# A two-helix minibinder interface on N-acylglucosamine-6-phosphate 2-epimerase

The surface covered by the binder, on an N-acylglucosamine-6-phosphate 2-epimerase from Actinomycetes, consisted mainly of short helical stretches and their adjoining loops. Alanines and leucines formed nonpolar patches there, with glutamates scattered among them.

Target sequence: MTTPSLERLRGGLVVSCQARQGEPLDAPDHIVALARSAVLGGAVGVRIDGSENISAVRRATDVPIIGIKKVADRERPRITPTEADVIEVLDAGADIVAVDASMQYRTDVAALHRIVRRIRAHGTATVMADISTRSEAERAWEAGVDVVGTTLYGHTPQTSATVGPGLELVAELVPLGMRVIVEGRVTEPAEVEAAFTLGAWSVVVGGAITSPIDLTRRFAAVTPRRSGDHEPAEAGRGTSGGPG

Starting 66-residue minibinder: MKLSPKYHLTKDGRPTIDENLSKEEAKEAFVSFLKDYRKYSPKGFKYFNRDSYKDMTRLYIKIAKK

Here is the predicted structure of the unmutated complex.
Amino acid sequence: MTTPSLERLRGGLVVSCQARQGEPLDAPDHIVALARSAVLGGAVGVRIDGSENISAVRRATDVPIIGIKKVADRERPRITPTEADVIEVLDAGADIVAVDASMQYRTDVAALHRIVRRIRAHGTATVMADISTRSEAERAWEAGVDVVGTTLYGHTPQTSATVGPGLELVAELVPLGMRVIVEGRVTEPAEVEAAFTLGAWSVVVGGAITSPIDLTRRFAAVTPRRSGDHEPAEAGRGTSGGPG
Amino acid sequence: MKLSPKYHLTKDGRPTIDENLSKEEAKEAFVSFLKDYRKYSPKGFKYFNRDSYKDMTRLYIKIAKK
């Protein structure tokens, strides 16, 4: 079977409760409010960025926390890039740590093996690998991660031409025996339902639930004041905060 | 443009799945559509837009839940 924390996510919704640096919701109290609201709405877990936010959310809720540390980079944030970052996330109280396992930012597979070993030595924590392709997922699975997430689908050079969530990817990976969480560019309940129908372990929804800025932009874009003032809307473009 | 034979187009040219397919056949049809969608949607082909993506997603779910 799997880890207890990963079993608690099975068949349920995870909500990624994040705010970009400097936005009005970028404070631990506000992240806690988003997480508590998500749980009241039926989320079985939350995804949280940063040790301060993770600790605050840990104190406020009993659901599993998928913890990350976003580190700014040129093209997109790196997700929990170092062993020190992994330990920081775990020490803050995350039950599951997600790490970037893309070829873009994790070129050395031996580093991924060391991270998995370090997490196992820390305790009973679950290891999630954020990936964008089948080959990235296979590499992470062979390194001993407990679950792969489609988080980076659409956000890497190999997948930049795609639109929408990685439904094709989950359909490809589940028959190989992998546990797959669908995350990234999920904007409609039907996409959540399709992910589970394809065999996803869980689904993570972020900005479509927890970003009032992104939601306001979506509604405002079709108003007379704004529809004549900017470029035509693009279907399937990523959220303004990138993957995570 | 060469589409997978696992799904088909309506008279109006929109992608669709035969509702009589088994759950597994519908999954194959839907996945085949997603592969074509990924390939042709960025090029702006008429039949590979957000509306057809949403319709195919809902149709797959309908068949798979019978």

The binder's first helix lay across the target from Ala161 to Ala171 and also reached Leu198. Its second helix ran from target Glu188 to Leu198. Throughout, residues numbered up to 66 belong to the binder, and those above 150 to the target.

All structures and binding outcomes here were computer predictions, drawn from a model's rating of the interface, and none was measured. Each variant was made from the best design so far, called the parent sequence, and compared with it.

## Variant 1: p.Arg50Lys + p.Thr57Ile

On the binder's second helix, Arg50 grazed target Thr187, and Thr57 packed against Ala190. The variant scored above the starting design and became the parent sequence. Ile57 kept the Ala190 contact, plausibly suiting that methyl group better than a polar threonine had. Lys50 lay near the like charge of target Arg218, hardly an obvious benefit. Neither substitution could be credited alone.

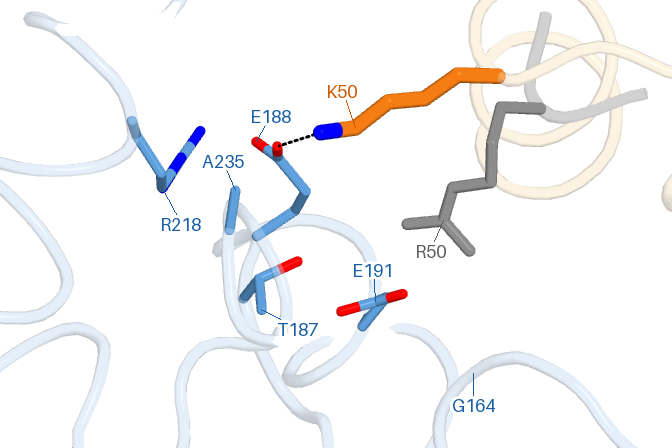
The p.Arg50Lys site near target Thr187, Glu188 and Arg218, with the old side chain gray, the new one orange and target residues blue. The close-ups each come from a single predicted structure, whose polar contacts are dashed; the text follows the consensus of the predictions, so the two can differ.

## Variant 2: p.Lys54Gly + p.Ile61Arg

Lys54 formed a salt bridge with target Glu188, while Ile61 rested on Glu193 and Ala194. Predicted affinity was far lower, and the model could not place the binder with confidence. Glycine tends to loosen helices, and arginine would bring a charge against alanine, so either could have been responsible.

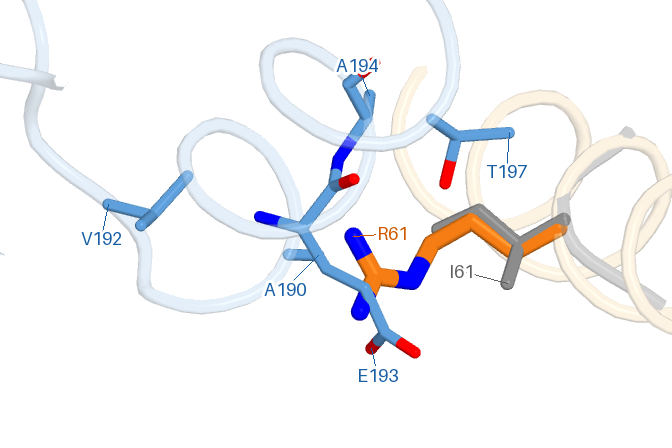
The p.Ile61Arg substitution, overlaid on the earlier pose, near target Glu193 and Ala194.

## Variant 3: p.Phe30Gln

Phe30, on the first helix, only brushed target Leu167 and Leu198. Replacing it was expected to hurt severely, and no reliable binding arrangement emerged. Such light contact did not explain so large a loss. The ring may have sheltered the two leucines or supported the binder's own fold, both jobs for which polar glutamine is poorly suited.

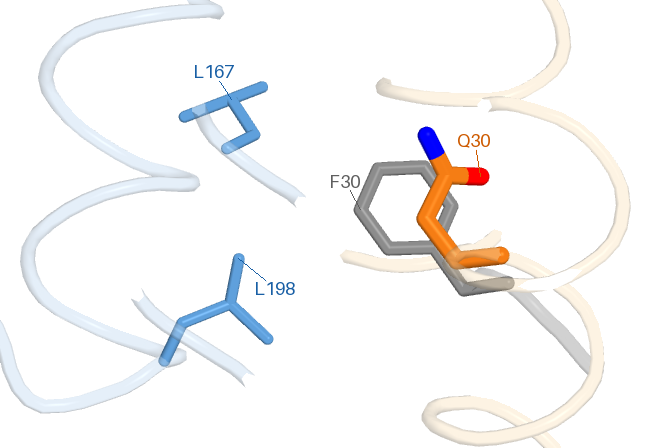
The p.Phe30Gln site with target Leu167 and Leu198.

## Variant 4: p.Leu34Asp + p.Arg38Lys

Leu34 packed on target Leu167. One helical turn away, Arg38 touched Thr162 and paired with Glu168. This variant scored far below the parent sequence, and its position on the target was uncertain. Aspartate was the likelier culprit, since it would put a negative charge against a leucine and close to a glutamate.

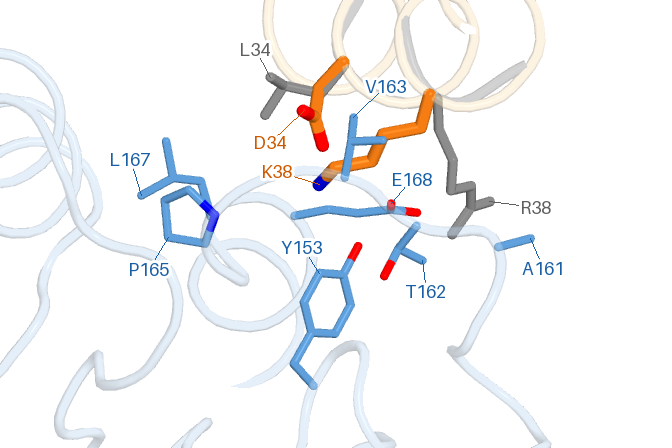
The p.Leu34Asp + p.Arg38Lys pair, overlaid on the earlier pose, near target Thr162, Leu167 and Glu168.

## Variant 5: p.Arg38Lys

Here Arg38, with its contacts to target Thr162 and Glu168, was exchanged alone. Predicted affinity was essentially unchanged, and the parent sequence was retained. Lysine reproduced both the packing and the salt bridge. Its tolerance here pointed to Asp34 as the main cause of the preceding loss.

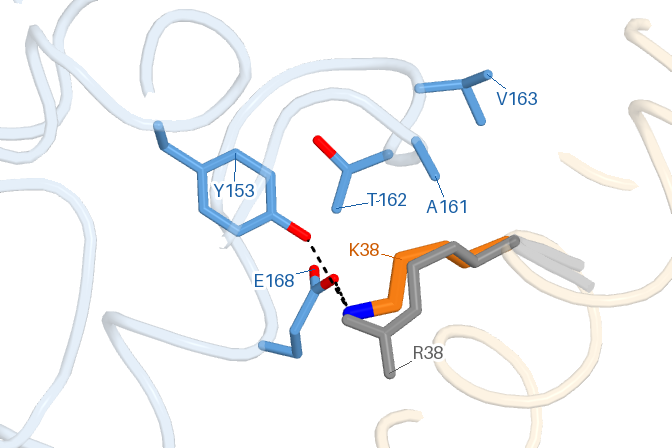
The p.Arg38Lys site with target Thr162 and Glu168.

## Variant 6: p.Arg38Asn

The same arginine, salt-bridged to target Glu168 and lying on Thr162, was replaced by a shorter, neutral residue. The change was expected to help, and it was carried forward. Asn38 gave up the salt bridge but kept Thr162, and it hydrogen-bonded to Tyr153 and the backbone of Val163. A compact amide apparently matched these loops better than either long, flexible cation.

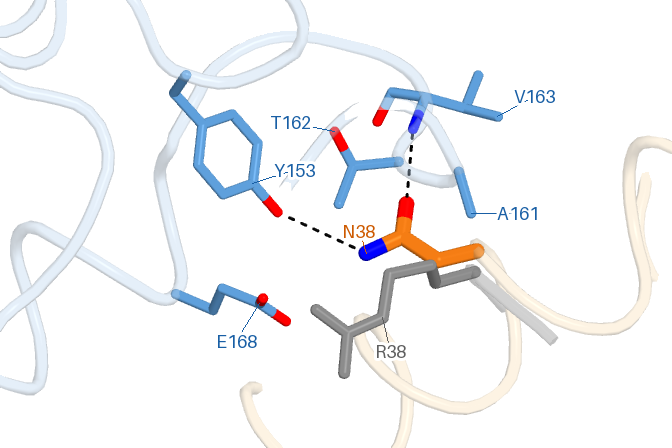
The p.Arg38Asn site with target Tyr153, Thr162, Val163 and Glu168.

## Variant 7: p.Lys35Arg + p.Lys65Tyr

Lys35 made only glancing contact with target Glu168, and Lys65, near the binder's C-terminus, formed a salt bridge with Glu193. The pair scored well below the parent sequence. Arg35 gained a salt bridge to Glu168, Tyr65 packed on Thr197, and Lys50 reached target Glu234. Losing the Glu193 pairing, along with the contact between binder Pro42 and Val163, may have outweighed these additions.

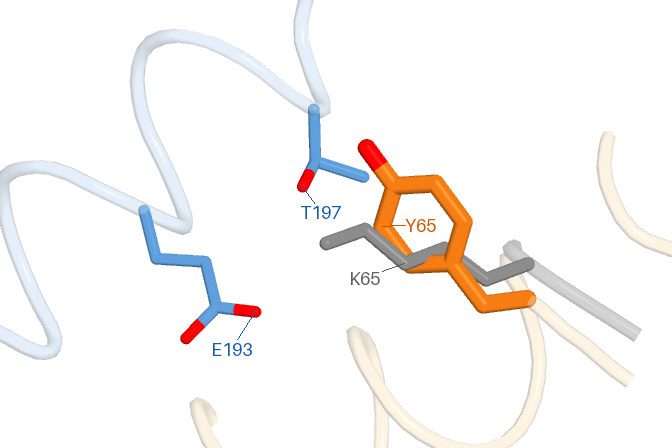
The p.Lys65Tyr site with target Glu193 and Thr197.

## Variant 8: p.Ile57Ser + p.Ile61Leu

These isoleucines sat a turn apart, Ile57 on target Ala190 and Ile61 on Glu193 and Ala194. With both replaced, predicted affinity was much lower. Leu61 still covered its site and extended to Ala190, but Ser57 made no lasting contact, and binder Tyr53 lost its hydrogen bond and packing with Glu191. Serine was probably too small and polar for this patch, although its effect was not isolated.

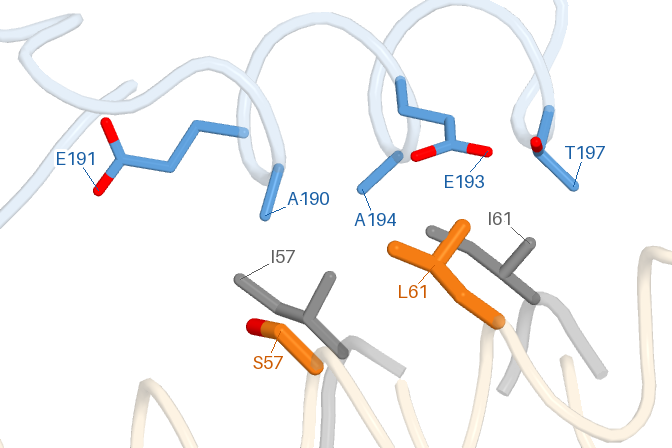
The p.Ile57Ser + p.Ile61Leu pair with target Ala190, Glu191, Glu193 and Ala194.

## Variant 9: p.Lys6Leu + p.Asp36Leu

Neither Lys6, in a loop, nor Asp36, on the first helix, touched the target consistently. Together the substitutions were expected to hurt badly. The leucines also stayed clear of the target, yet contacts shifted elsewhere: Lys54 lost Glu188 and Pro42 lost Val163, while a few others appeared. An indirect effect on the binder's shape was possible, but the contacts offered no clear explanation.

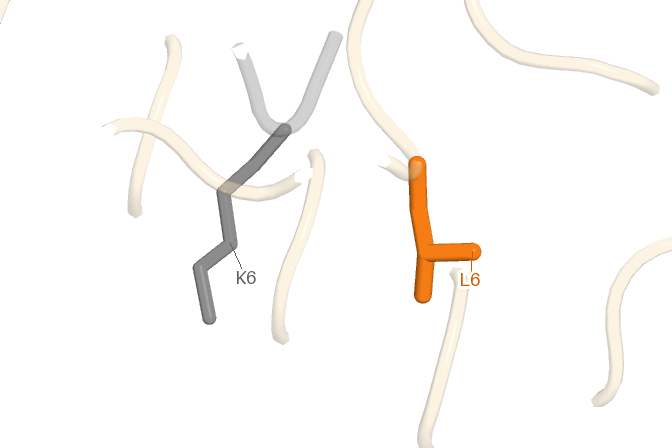
The p.Lys6Leu site, with no target residue near enough to be drawn.

## Variant 10: p.Ile57Arg + p.Ile61Val

Ile57 again started from its seat on target Ala190, and Ile61 from Glu193 and Ala194. The variant scored far below the parent sequence. Arg57 formed salt bridges with Glu188 and Glu191, and Val61 retained the partners of isoleucine, but Tyr53 again lost Glu191. Arginine may have competed with the tyrosine while placing charge over the alanines, or the smaller valine may have packed less fully.

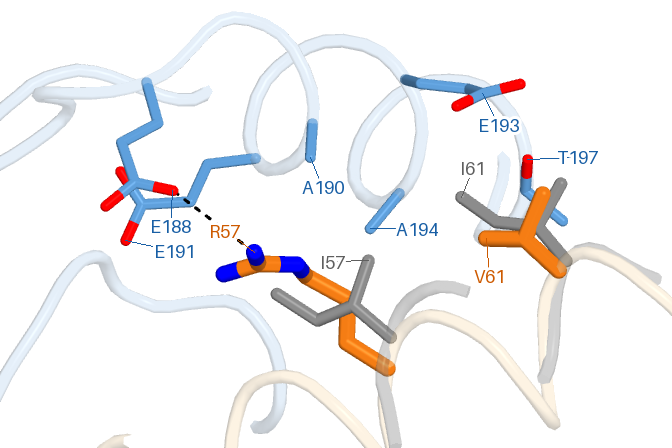
The p.Ile57Arg + p.Ile61Val pair with target Glu188, Ala190, Glu191, Glu193 and Ala194.

## Variant 11: p.Leu34Asn + p.Lys54Asn

Leu34 lay against target Leu167 and Glu168, and Lys54 both packed and paired with Glu188. Predicted affinity was sharply lower. Asn34 merely skimmed Tyr153 and Glu168, and Asn54 had no persistent partner. Each helix had thus lost a contact, probably because a short amide could not replace a longer run of carbon atoms.

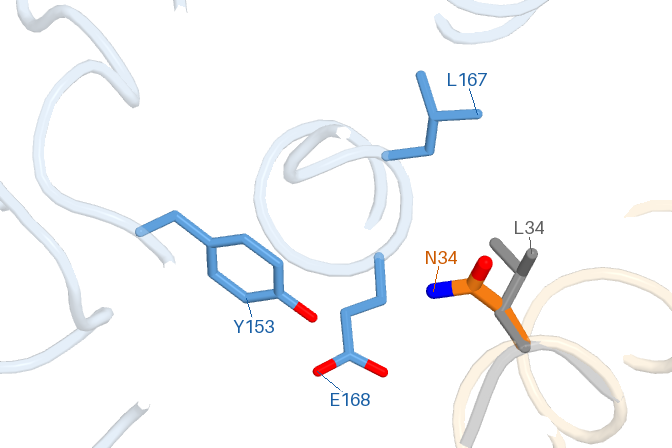
The p.Leu34Asn site with target Tyr153, Leu167 and Glu168.

## Variant 12: p.Asn38Arg + p.Lys50Arg

Asn38 hydrogen-bonded to target Tyr153 and the Val163 backbone, whereas Lys50 had no stable contact in this parent sequence. Restoring both original arginines was expected to hurt considerably. Arg38 regained its Glu168 salt bridge at the expense of the loop hydrogen bonds, and Arg50 engaged Thr187 and Glu188. The result agreed with the preference for Asn38, although Arg50 may have added to the loss.

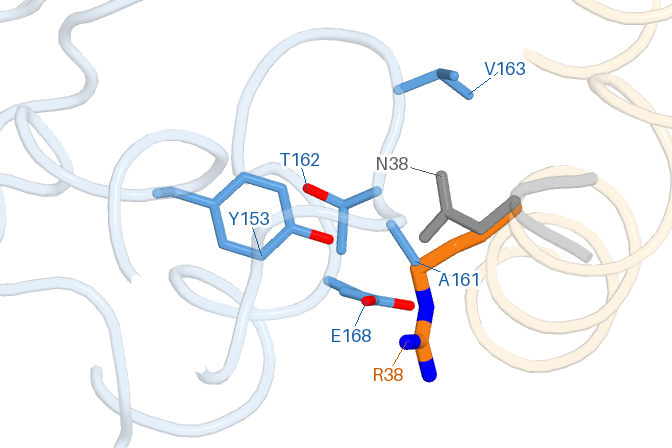
The p.Asn38Arg site with target Tyr153, Thr162, Val163 and Glu168.

## Variant 13: p.His8Lys + p.Lys54Leu

His8, on a strand, had no regular contact with the target, while Lys54 held its salt bridge and packing with Glu188. This combination scored above the parent sequence and replaced it. Leu54 kept the packing, and Lys50 took over the salt bridge. Leucine, which favors helices, may have covered the glutamate's carbon chain while its neighbor met the charge. Lys8 remained off the interface, though an indirect contribution could not be excluded.

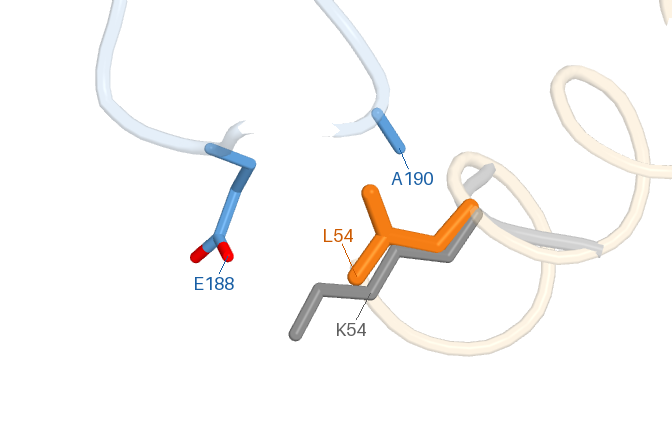
The p.Lys54Leu site with target Glu188 and Ala190.

## Variant 14: p.Ile61Phe

Ile61, packed on target Glu193 and Ala194, was exchanged for an aromatic residue. The variant had a far lower predicted affinity. Phe61 touched Glu193 but no longer Ala194, and Lys65 lost its salt bridge with Glu193. Hydrophobicity alone seemed insufficient here, as the rigid ring probably fitted the site poorly.

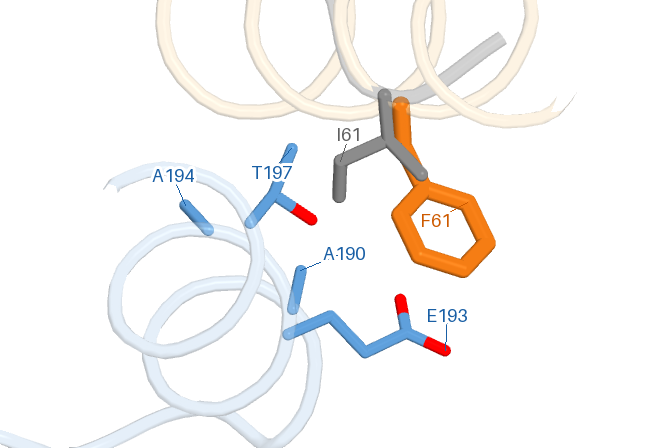
The p.Ile61Phe site with target Ala190, Glu193, Ala194 and Thr197.

## Variant 15: p.Lys50Pro + p.Tyr60Gln

Lys50 now paired with target Glu188, close to Arg218, and Tyr60 covered Thr197 and Leu198. Changing both left the design scoring far below the parent sequence. Pro50 lost hold of the target and may have strained the helix. Gln60 hydrogen-bonded to Thr197 and still touched Leu198, but offered less nonpolar surface than the ring. Either change could have accounted for the decline.

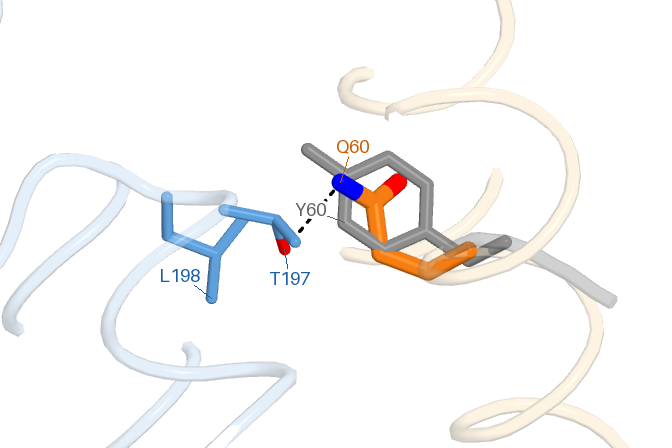
The p.Tyr60Gln site with target Thr197 and Leu198.

## Variant 16: p.Pro42Trp

Pro42, on the first helix, packed against target Val163. Tryptophan in its place was expected to hurt, though less than the other unfavorable changes. Trp42 found no steady contact, and a new hydrogen bond from Asn38 to Glu168 did not compensate. Compact proline probably fitted against the loop in a way that the bulky indole could not.

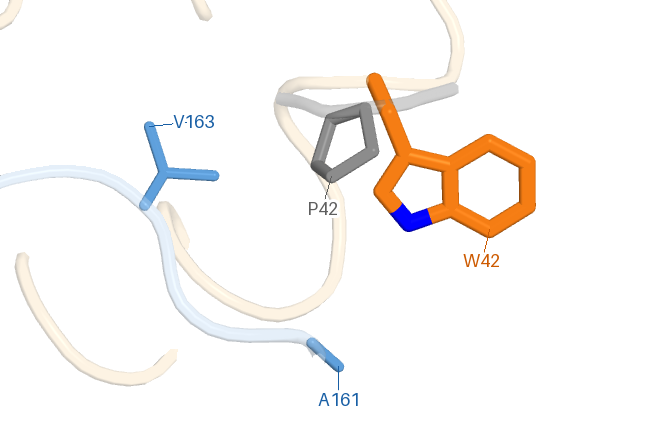
The p.Pro42Trp site with target Ala161 and Val163.

## The resulting design and the target's preferences

The best design was variant 13, carrying p.His8Lys + p.Arg38Asn + p.Arg50Lys + p.Lys54Leu + p.Thr57Ile. It scored far above the starting design, and its interface was modelled with confidence.

Final sequence: MKLSPKYKLTKDGRPTIDENLSKEEAKEAFVSFLKDYNKYSPKGFKYFNKDSYLDMIRLYIKIAKK

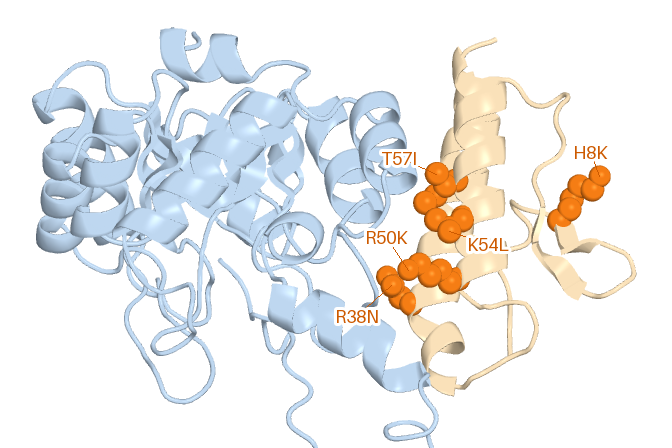
The final complex, with the target pale blue, the binder pale orange and side chains that differ from the start as orange spheres.

On the binder's first helix, the predictions favored nonpolar Phe30 and Leu34 near target Leu167, a short amide at position 38 for Tyr153 and the Val163 backbone, and compact Pro42 against Val163. Lys27 and Tyr37 also packed on the target but were never varied.

On the second helix, they favored aliphatic Leu54, Ile57 and Ile61 along target Glu188, Ala190 and Ala194. Around this row, Tyr60 covered Thr197 and Leu198, Tyr53 hydrogen-bonded to Glu191, and Lys50 and Lys65 paired with Glu188 and Glu193. Most of these preferences rested on paired substitutions and were less certain than those at positions 30, 38, 42 and 61.

The predictions argued against polar residues at positions 30 and 34, serine or arginine at 57, and large rings at 42 and 61. New salt bridges were no guarantee of higher predicted affinity. Overall, the model favored close nonpolar packing over the target's leucines and alanines, hydrogen bonds to its loops, and positive charges at either end of the aliphatic row.